The target was 8-oxo-dGTP diphosphatase from Halodesulfovibrio.

Target sequence: MKKAITVVAGIVWDGERYLAARRPANAPFGGFWEFPGGKIEPGETPEAALVREFQEELDITPTEWKYWQTLTHEYEELIVTLLFFHITAFEGTLIPQEGHTVQWVMPHEACELDFLKADIPIVQALTTLA

Starting nanobody, numbered sequentially rather than by an antibody scheme: QVQLVESGGGLVQPGGSLRLSCAASGITIGDLVAGWYRQAPGKQRELVARSASGRPPKYADSVKGRFTISRDNDKSTVYLQMNSLKPEDTAVYYCNIGKDGVPKYTDDSSWGQGTQVTVSS

Predicted starting complex, target first:
């Protein structure tokens, strides 16, 4: 039976641009782009995990969000379920806490970035929302 | 469990060449991301070269044109060909292999033990 995990990820909007995060070069998968987020912990709601992960990674507290969609990626030994949320408001000053480089991008510009494989369908879908 | 065995390090004069190997076991070849990293004393580990299925290789600016990453999927091995070596390339070189797409959401990446490369006049 494959290992299964559930994670949350957030698409933070500023007008027509959204936030993309690039992994630090000295970390595994360095230089790949991703949406901020992480695993849901035991007993935690997806919304609580979203808030916690953004506080931990970016030092911001999401204040307005909306569930968007779920993707499931099946790998040979792992199933990953990603719950994506739109985030349209937050408090705090956005400061990467884990060494990421961040960039606000138009959806079409994001297609030129090396996103992690699991995130590519989301990057593509975001080009058609507006 | 993934196990990595790095080899090919050693002492070499400036301008010389070395070929590093990273033999992997316990992992299925497929959507893998493989990277070579290096760490000199007192410095942070840095990415040197990255290979991923279906993507062009990526190199640190300091090694472009001198180093080449390659893979042999039949042997489950990743290589780093290092040419025109300089004293500043002196470091412990590490291999890291993981599955593309989920590194943040899993612990599905592995480091090797490292192999010392010393470039000395």

Every structure and binding outcome here came from computational prediction, and none was measured at the bench.

## Step 1: Position 50

We begin in CDR2 with Arg50His, which probably impaired binding, according to the prediction. The arginine had rested on the target's Phe32, hydrogen-bonded to its Gly30 backbone and formed a salt bridge with its Asp114. With histidine, no reliable complex emerged. A shorter, mostly neutral side chain would struggle to keep that bridge, which may have mattered in this setting. The starting design remained the parent, the best design so far.

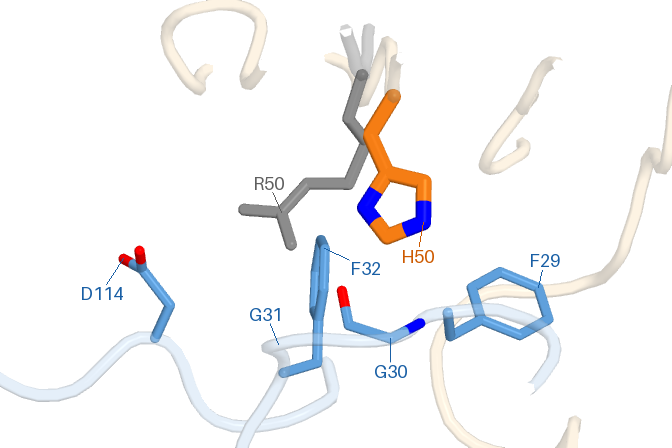
Arg50His is shown near target Gly30, Phe32 and Asp114, with the old side chain gray, the new one orange and the target's residues blue. Each close-up shows one of several predicted models, with close polar atoms joined by dashes; a bond that most other predictions lack is treated as absent in the text.

## Step 2: Position 55

Under Arg55Gly, also in CDR2, the predicted interface became weaker. Arg55 had lain against the target's Phe32 and hydrogen-bonded to the backbone of its Phe115. Glycine has no side chain for either job, which may be why the variant could not be placed with confidence. The arginine stayed.

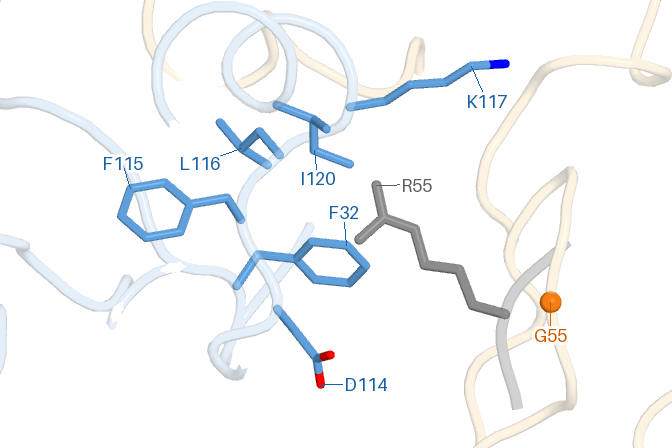
Arg55Gly is shown with target Phe32, Asp114 and Phe115.

## Step 3: Position 102

Taken alone, the Val102Trp variant in CDR3 was predicted to bind more tightly than the parent. Valine had touched only the target's Tyr75 and Val80. Tryptophan spread across target Leu71, His73, Val80, Leu82 and Ala118, and hydrogen-bonded to Asp119, while its backbone bonded to Tyr75. This largely hydrophobic space between strands and a helix apparently had room for a big ring with a hydrogen-bond donor. The variant became the parent.

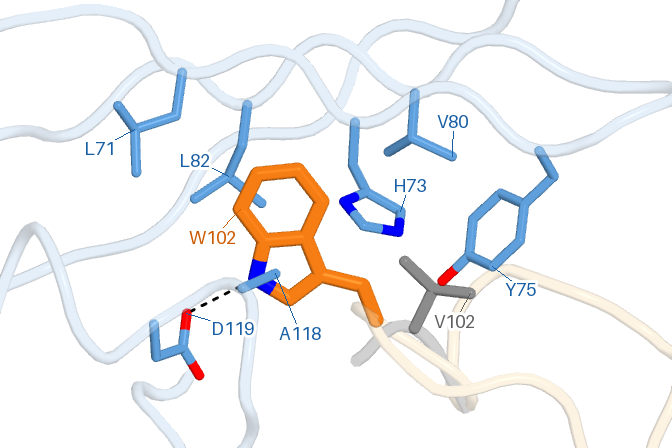
Val102Trp is shown among target Leu71, His73, Tyr75, Val80, Leu82, Ala118 and Asp119.

## Step 4: Positions 50 and 96

With Arg50His and Asn96Trp swapped in together, the nanobody ended up a stronger predicted binder. His50 gave up the salt bridge to target Asp114 but kept the Gly30 backbone bond and nestled against Phe29, Gly30 and Phe32. In CDR3, Trp96 covered target Pro28 and Phe29, where asparagine had reached only Pro28. The binder's framework also picked up target Ala25 and Asn26, while CDR1 lost its hold on Glu76 and a salt bridge to Lys117.

Rings plausibly suit this proline- and phenylalanine-bearing loop. But Arg50His had fared differently alone, before Trp102 arrived, and Asn96Trp was never tried alone, so we cannot divide the credit. Both changes were carried forward.

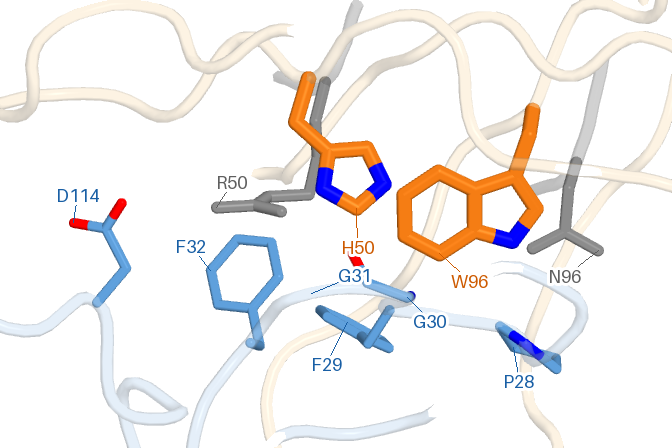
Arg50His and Asn96Trp are shown with target Pro28, Phe29, Gly30, Phe32 and Asp114.

## Step 5: Position 103

Pro103Gly, in CDR3, appeared to impair predicted binding. Proline had fitted against the target's Arg23, Phe29 and Leu116, whereas glycine only grazed Phe29. Next door, the binder's Trp102 lost its hydrogen bond to target Asp119. The ring probably both filled space and stiffened the loop, and it was retained.

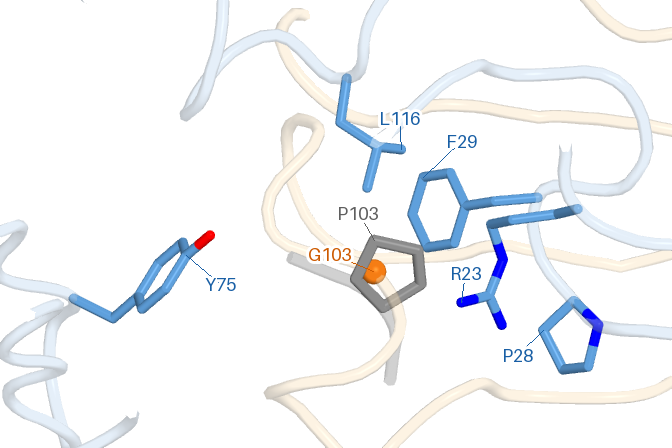
Pro103Gly is shown with target Arg23, Phe29 and Leu116.

## Step 6: Position 103 again

The Pro103Leu variant seemed, in the model, to bind less strongly than the parent. Leucine met the target's Phe29 but missed Arg23 and Leu116. On either side, the binder's Trp102 lost target Leu71 and Asp119, and its Lys104 lost a bond to the target's Gly37 backbone. Hydrophobic bulk evidently could not stand in for proline's shape, so the parent stood.

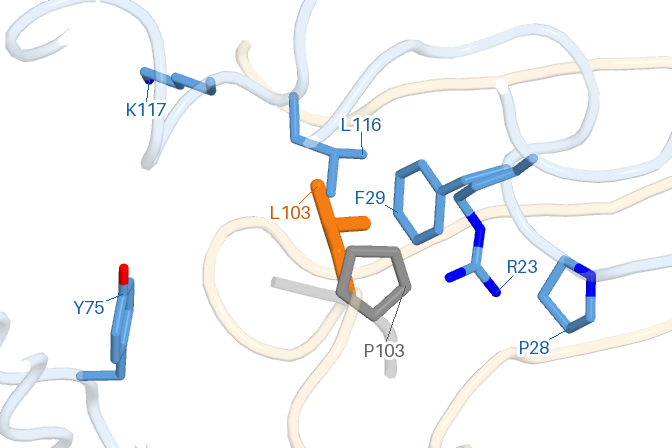
Pro103Leu is shown with target Arg23, Phe29 and Leu116.

## Step 7: Positions 98 and 103

Gly98Ala and Pro103Ile together, both in CDR3, probably impaired binding, and by a wide predicted margin. Ala98 pressed on the target's Phe29, which glycine had only brushed. Ile103 also met Phe29, but lacked proline's contacts with target Arg23 and Leu116, and the framework lost packing on target Ala27 and Asn26. Crowding around Phe29 may have shifted the binder, though either change could have been responsible. Neither was kept.

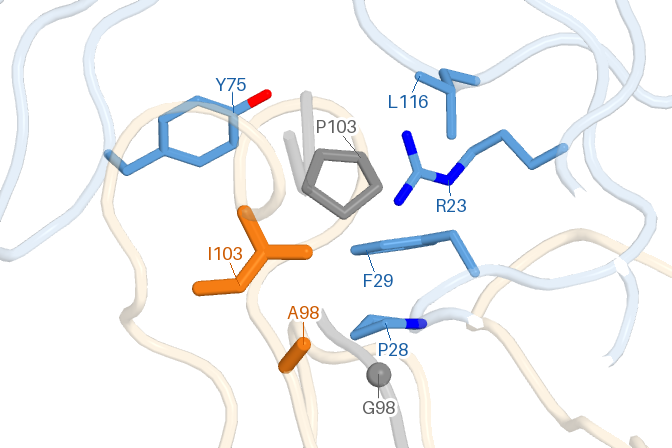
Pro103Ile and Gly98Ala are shown with target Arg23, Pro28, Phe29 and Leu116.

## Step 8: Positions 50 and 105

Under His50Pro and Tyr105Asn, the computed interface became much weaker, with no dependable binding pose. His50 had held the target's Phe29, Gly30 and Phe32, and Tyr105 in CDR3 had covered its Val7, Gly38 and Val80. Proline cannot donate a hydrogen bond, and asparagine is small and polar for a hydrophobic strand surface. Two contact patches were probably disturbed at once, and the pair was dropped.

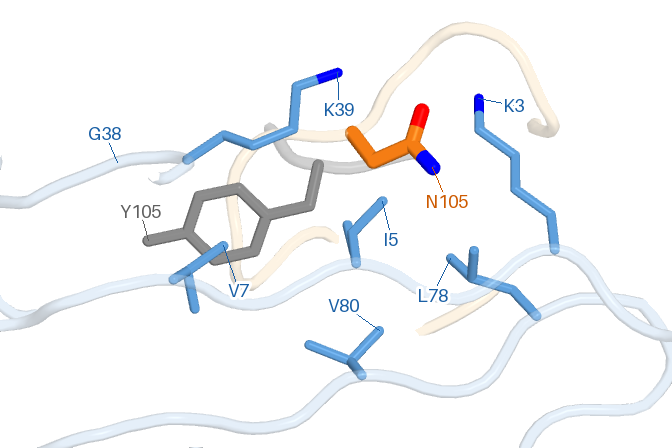
Tyr105Asn is shown with target Val7, Gly38 and Val80.

## Step 9: Position 101

On its own, the Gly101Phe variant in CDR3 was expected to bind less tightly than the parent. Glycine had skimmed the target's His73, Tyr75, Leu116 and Ala118. Phenylalanine packed on Tyr75, but the binder's Trp102 lost target Leu71, its Gln44 lost Asn26, and its Arg55 lost a salt bridge to Asp114. The new ring may have pushed better contacts out of place. Glycine stayed.

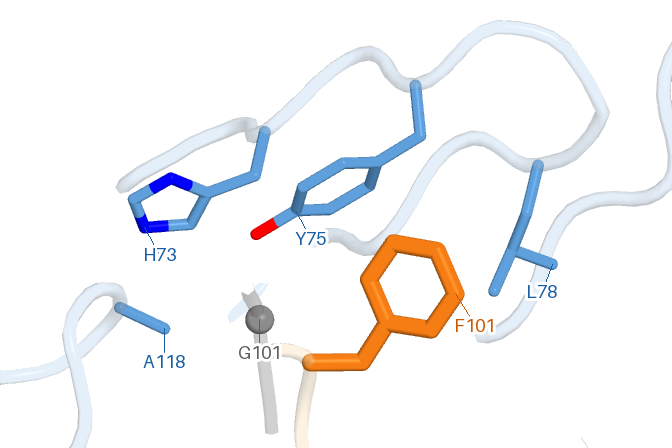
Gly101Phe is shown with target His73, Tyr75 and Ala118.

## Step 10: Positions 99 and 102

Swapping in Lys99Ile and Trp102Val left a far weaker predicted binder, with no trustworthy pose. Going back to valine removed the large ring that had spanned the target's Leu71, His73, Val80, Leu82 and Ala118. Yet the starting design had found a pose with valine, so the change at Lys99, a CDR3 residue that scarcely reached target Phe29, may also have contributed. The parent was unchanged.

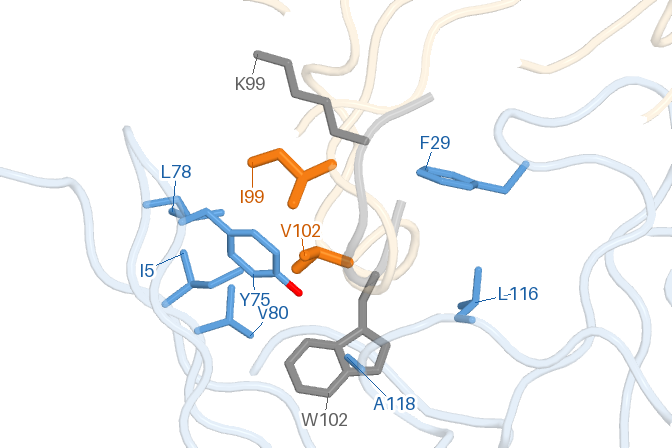
Trp102Val and Lys99Ile are shown with target Phe29, Tyr75, Val80 and Ala118.

## Step 11: Position 99

Lys99His appeared to impair binding severely in the prediction, and again no convincing complex formed. The lysine's glancing contact with target Phe29 does not explain so large an effect. Its charge, or its influence on the shape of CDR3, might have mattered. Lysine was kept.

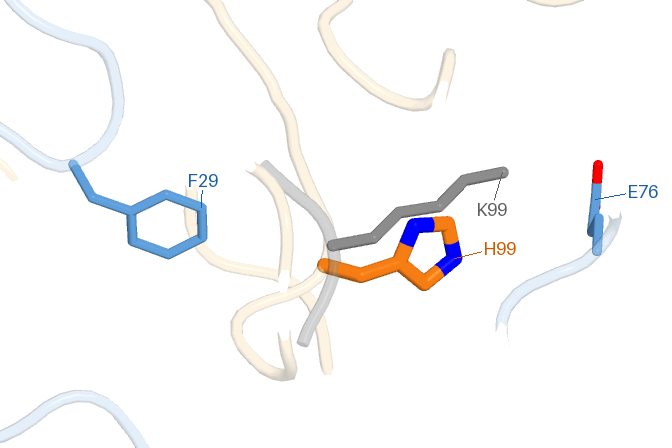
Lys99His is shown laid onto the parent's pose, with target Phe29 and Glu76.

## Step 12: Position 58

The Lys58Leu variant, in CDR2, seemed to bind more strongly than the parent, as computed. Lysine had packed against the target's Asp114 and formed a salt bridge with it. Leucine settled on target Gly31 instead. Glycine leaves backbone exposed for a nonpolar side chain to cover, and that may have been worth more than a charge pair to an aspartate that the binder's Arg55 could also reach. This became the parent.

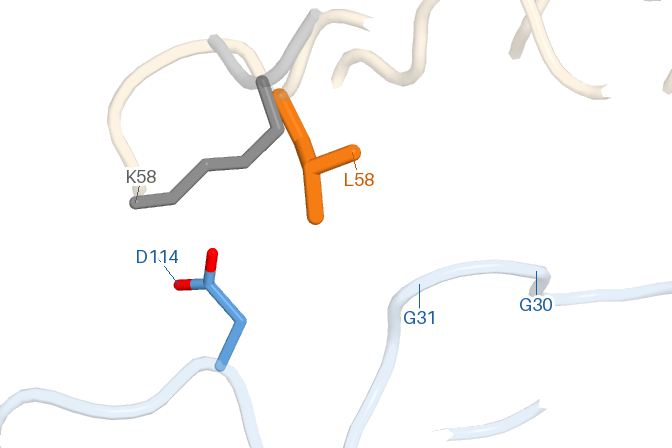
Lys58Leu is shown with target Gly30, Gly31 and Asp114.

## Step 13: Position 55

Arg55Leu probably weakened binding, by the model's estimate. Arginine had packed on the target's Phe32 and bonded to its Phe115 backbone, while leucine made only faint contact with Phe32 and Asp114. Taken with the glycine variant, this suggested that the position needed both length and a hydrogen-bonding tip. Arg55 remained.

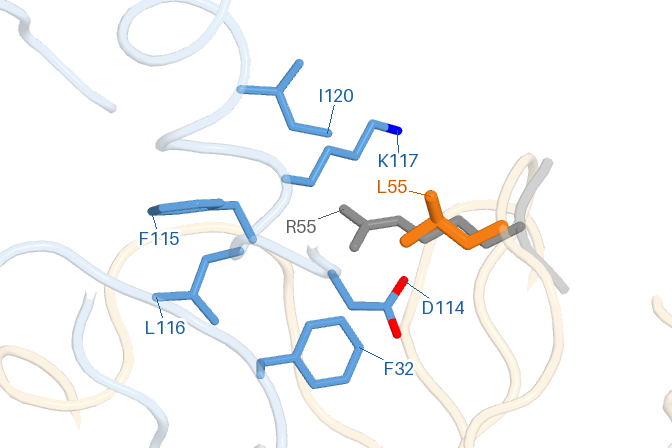
Arg55Leu is shown with target Phe32, Asp114 and Phe115.

## Step 14: Position 104

Under Lys104Ala, in CDR3, the modelled interface weakened. Lysine had reached in to form a salt bridge with the target's Glu57 and a hydrogen bond to its Gly37 backbone. Alanine did neither and merely brushed target Arg23. This acidic site, with Glu34 also nearby, seemed to call for a long, positive side chain, and lysine was retained.

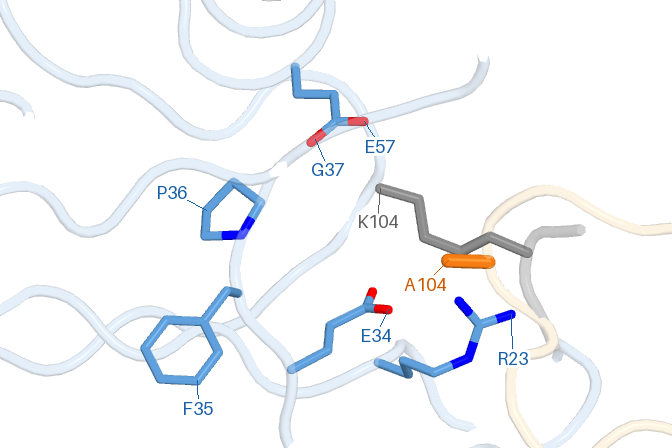
Lys104Ala is shown with target Arg23, Glu34, Gly37 and Glu57.

## Step 15: Position 98

By itself, the Gly98Leu variant was predicted to bind far less tightly than the parent, and it had no credible pose. Glycine had sat just within reach of the target's Phe29. There may have been no room for a side chain, or CDR3 may have needed glycine's backbone freedom. Either reading would also fit the earlier pair containing Gly98Ala. Glycine stayed.

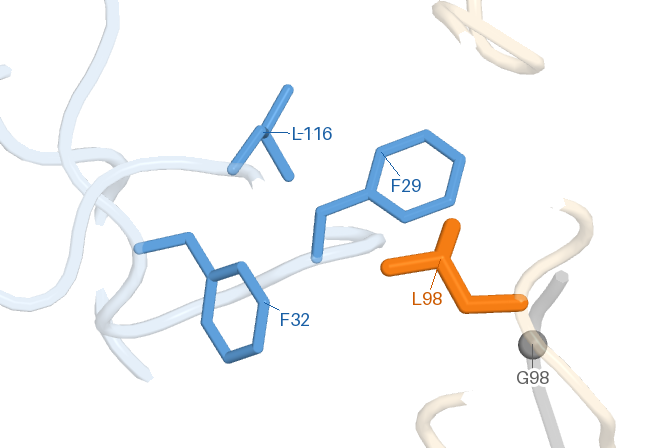
Gly98Leu is shown with target Phe29, Phe32 and Leu116.

## Step 16: Position 105

With Tyr105Arg swapped in, the nanobody ended up a weaker binder in the prediction. Tyrosine had lain over the target's Val7, Gly38 and Val80 and bonded to the Gly38 backbone. Arginine found no lasting contact, and the binder's Trp102 slipped off target Leu71. A flat ring apparently suited this nonpolar patch better than a flexible, charged chain. The change was set aside.

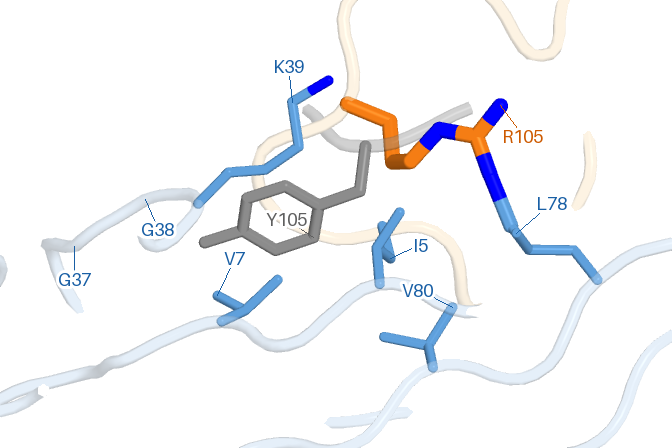
Tyr105Arg is shown with target Val7, Gly38 and Val80.

## Step 17: Position 106

Thr106Val, in CDR3, appeared to improve predicted binding. Both residues packed on the target's Tyr75 and Leu78, so the contacts alone do not explain the gain. Valine has nearly threonine's shape, with a methyl in place of the hydroxyl, which plausibly suited those hydrophobic neighbors. A salt bridge that the parent's Lys99 had made with target Glu76 disappeared, yet the variant came out ahead and was kept.

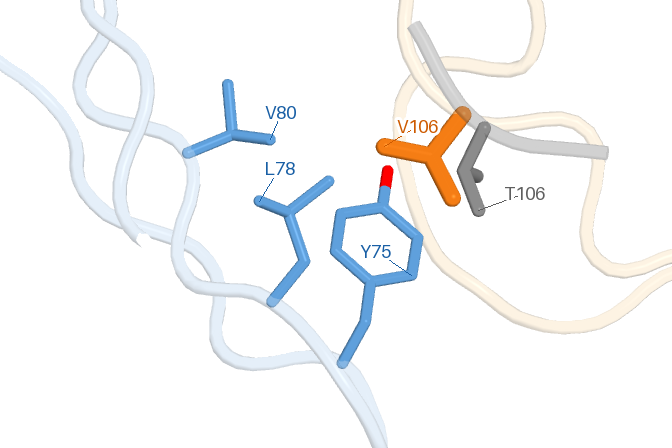
Thr106Val is shown with target Tyr75, Leu78 and Val80.

## What the target wanted

That brings us to the best design, which carried Arg50His, Lys58Leu, Asn96Trp, Val102Trp and Thr106Val. It was predicted to bind far better than the starting nanobody, with a confidently modelled interface.

Final sequence: QVQLVESGGGLVQPGGSLRLSCAASGITIGDLVAGWYRQAPGKQRELVAHSASGRPPLYADSVKGRFTISRDNDKSTVYLQMNSLKPEDTAVYYCWIGKDGWPKYVDDSSWGQGTQVTVSS

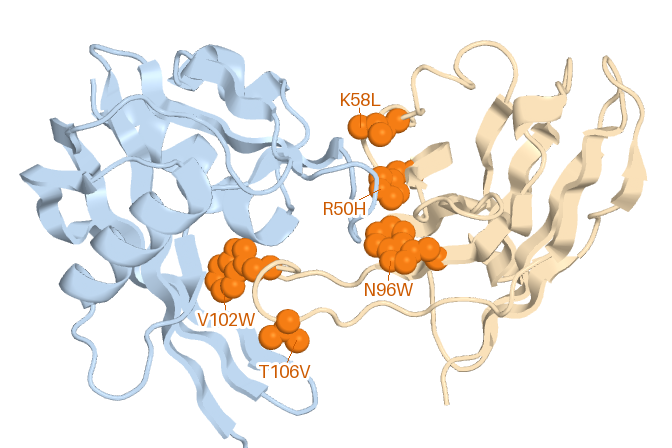
The whole final complex is shown with the target pale blue, the binder pale orange and the side chains that differ from the start as orange spheres.

So what should you take away? The predictions favored a CDR3 that filled the target's hydrophobic surfaces while reaching its acidic site. That meant tryptophan at binder position 102 between the target's strands and Ala118, proline at 103, and lysine at 104 for target Glu57. It also meant an aromatic ring at 105 over target Val7 and Gly38, and a small nonpolar residue at 106 against target Tyr75 and Leu78.

A second patch ran along the target from Ala25 to Phe32, supported by the binder's framework residues Tyr37, Gln44 and Leu47. There the predictions favored His50 and Trp96 as a pair, leucine at 58, and a long arginine at 55 reaching target Phe32, Asp114 and Phe115.

They argued against adding bulk at the binder's Gly98 or Gly101, replacing its Pro103 or Lys99, shortening its Arg55 or Lys104, or putting a charge at 105. Salt bridges had to be judged one at a time, since those from binder positions 50 and 58 were given up in designs whose predicted binding improved.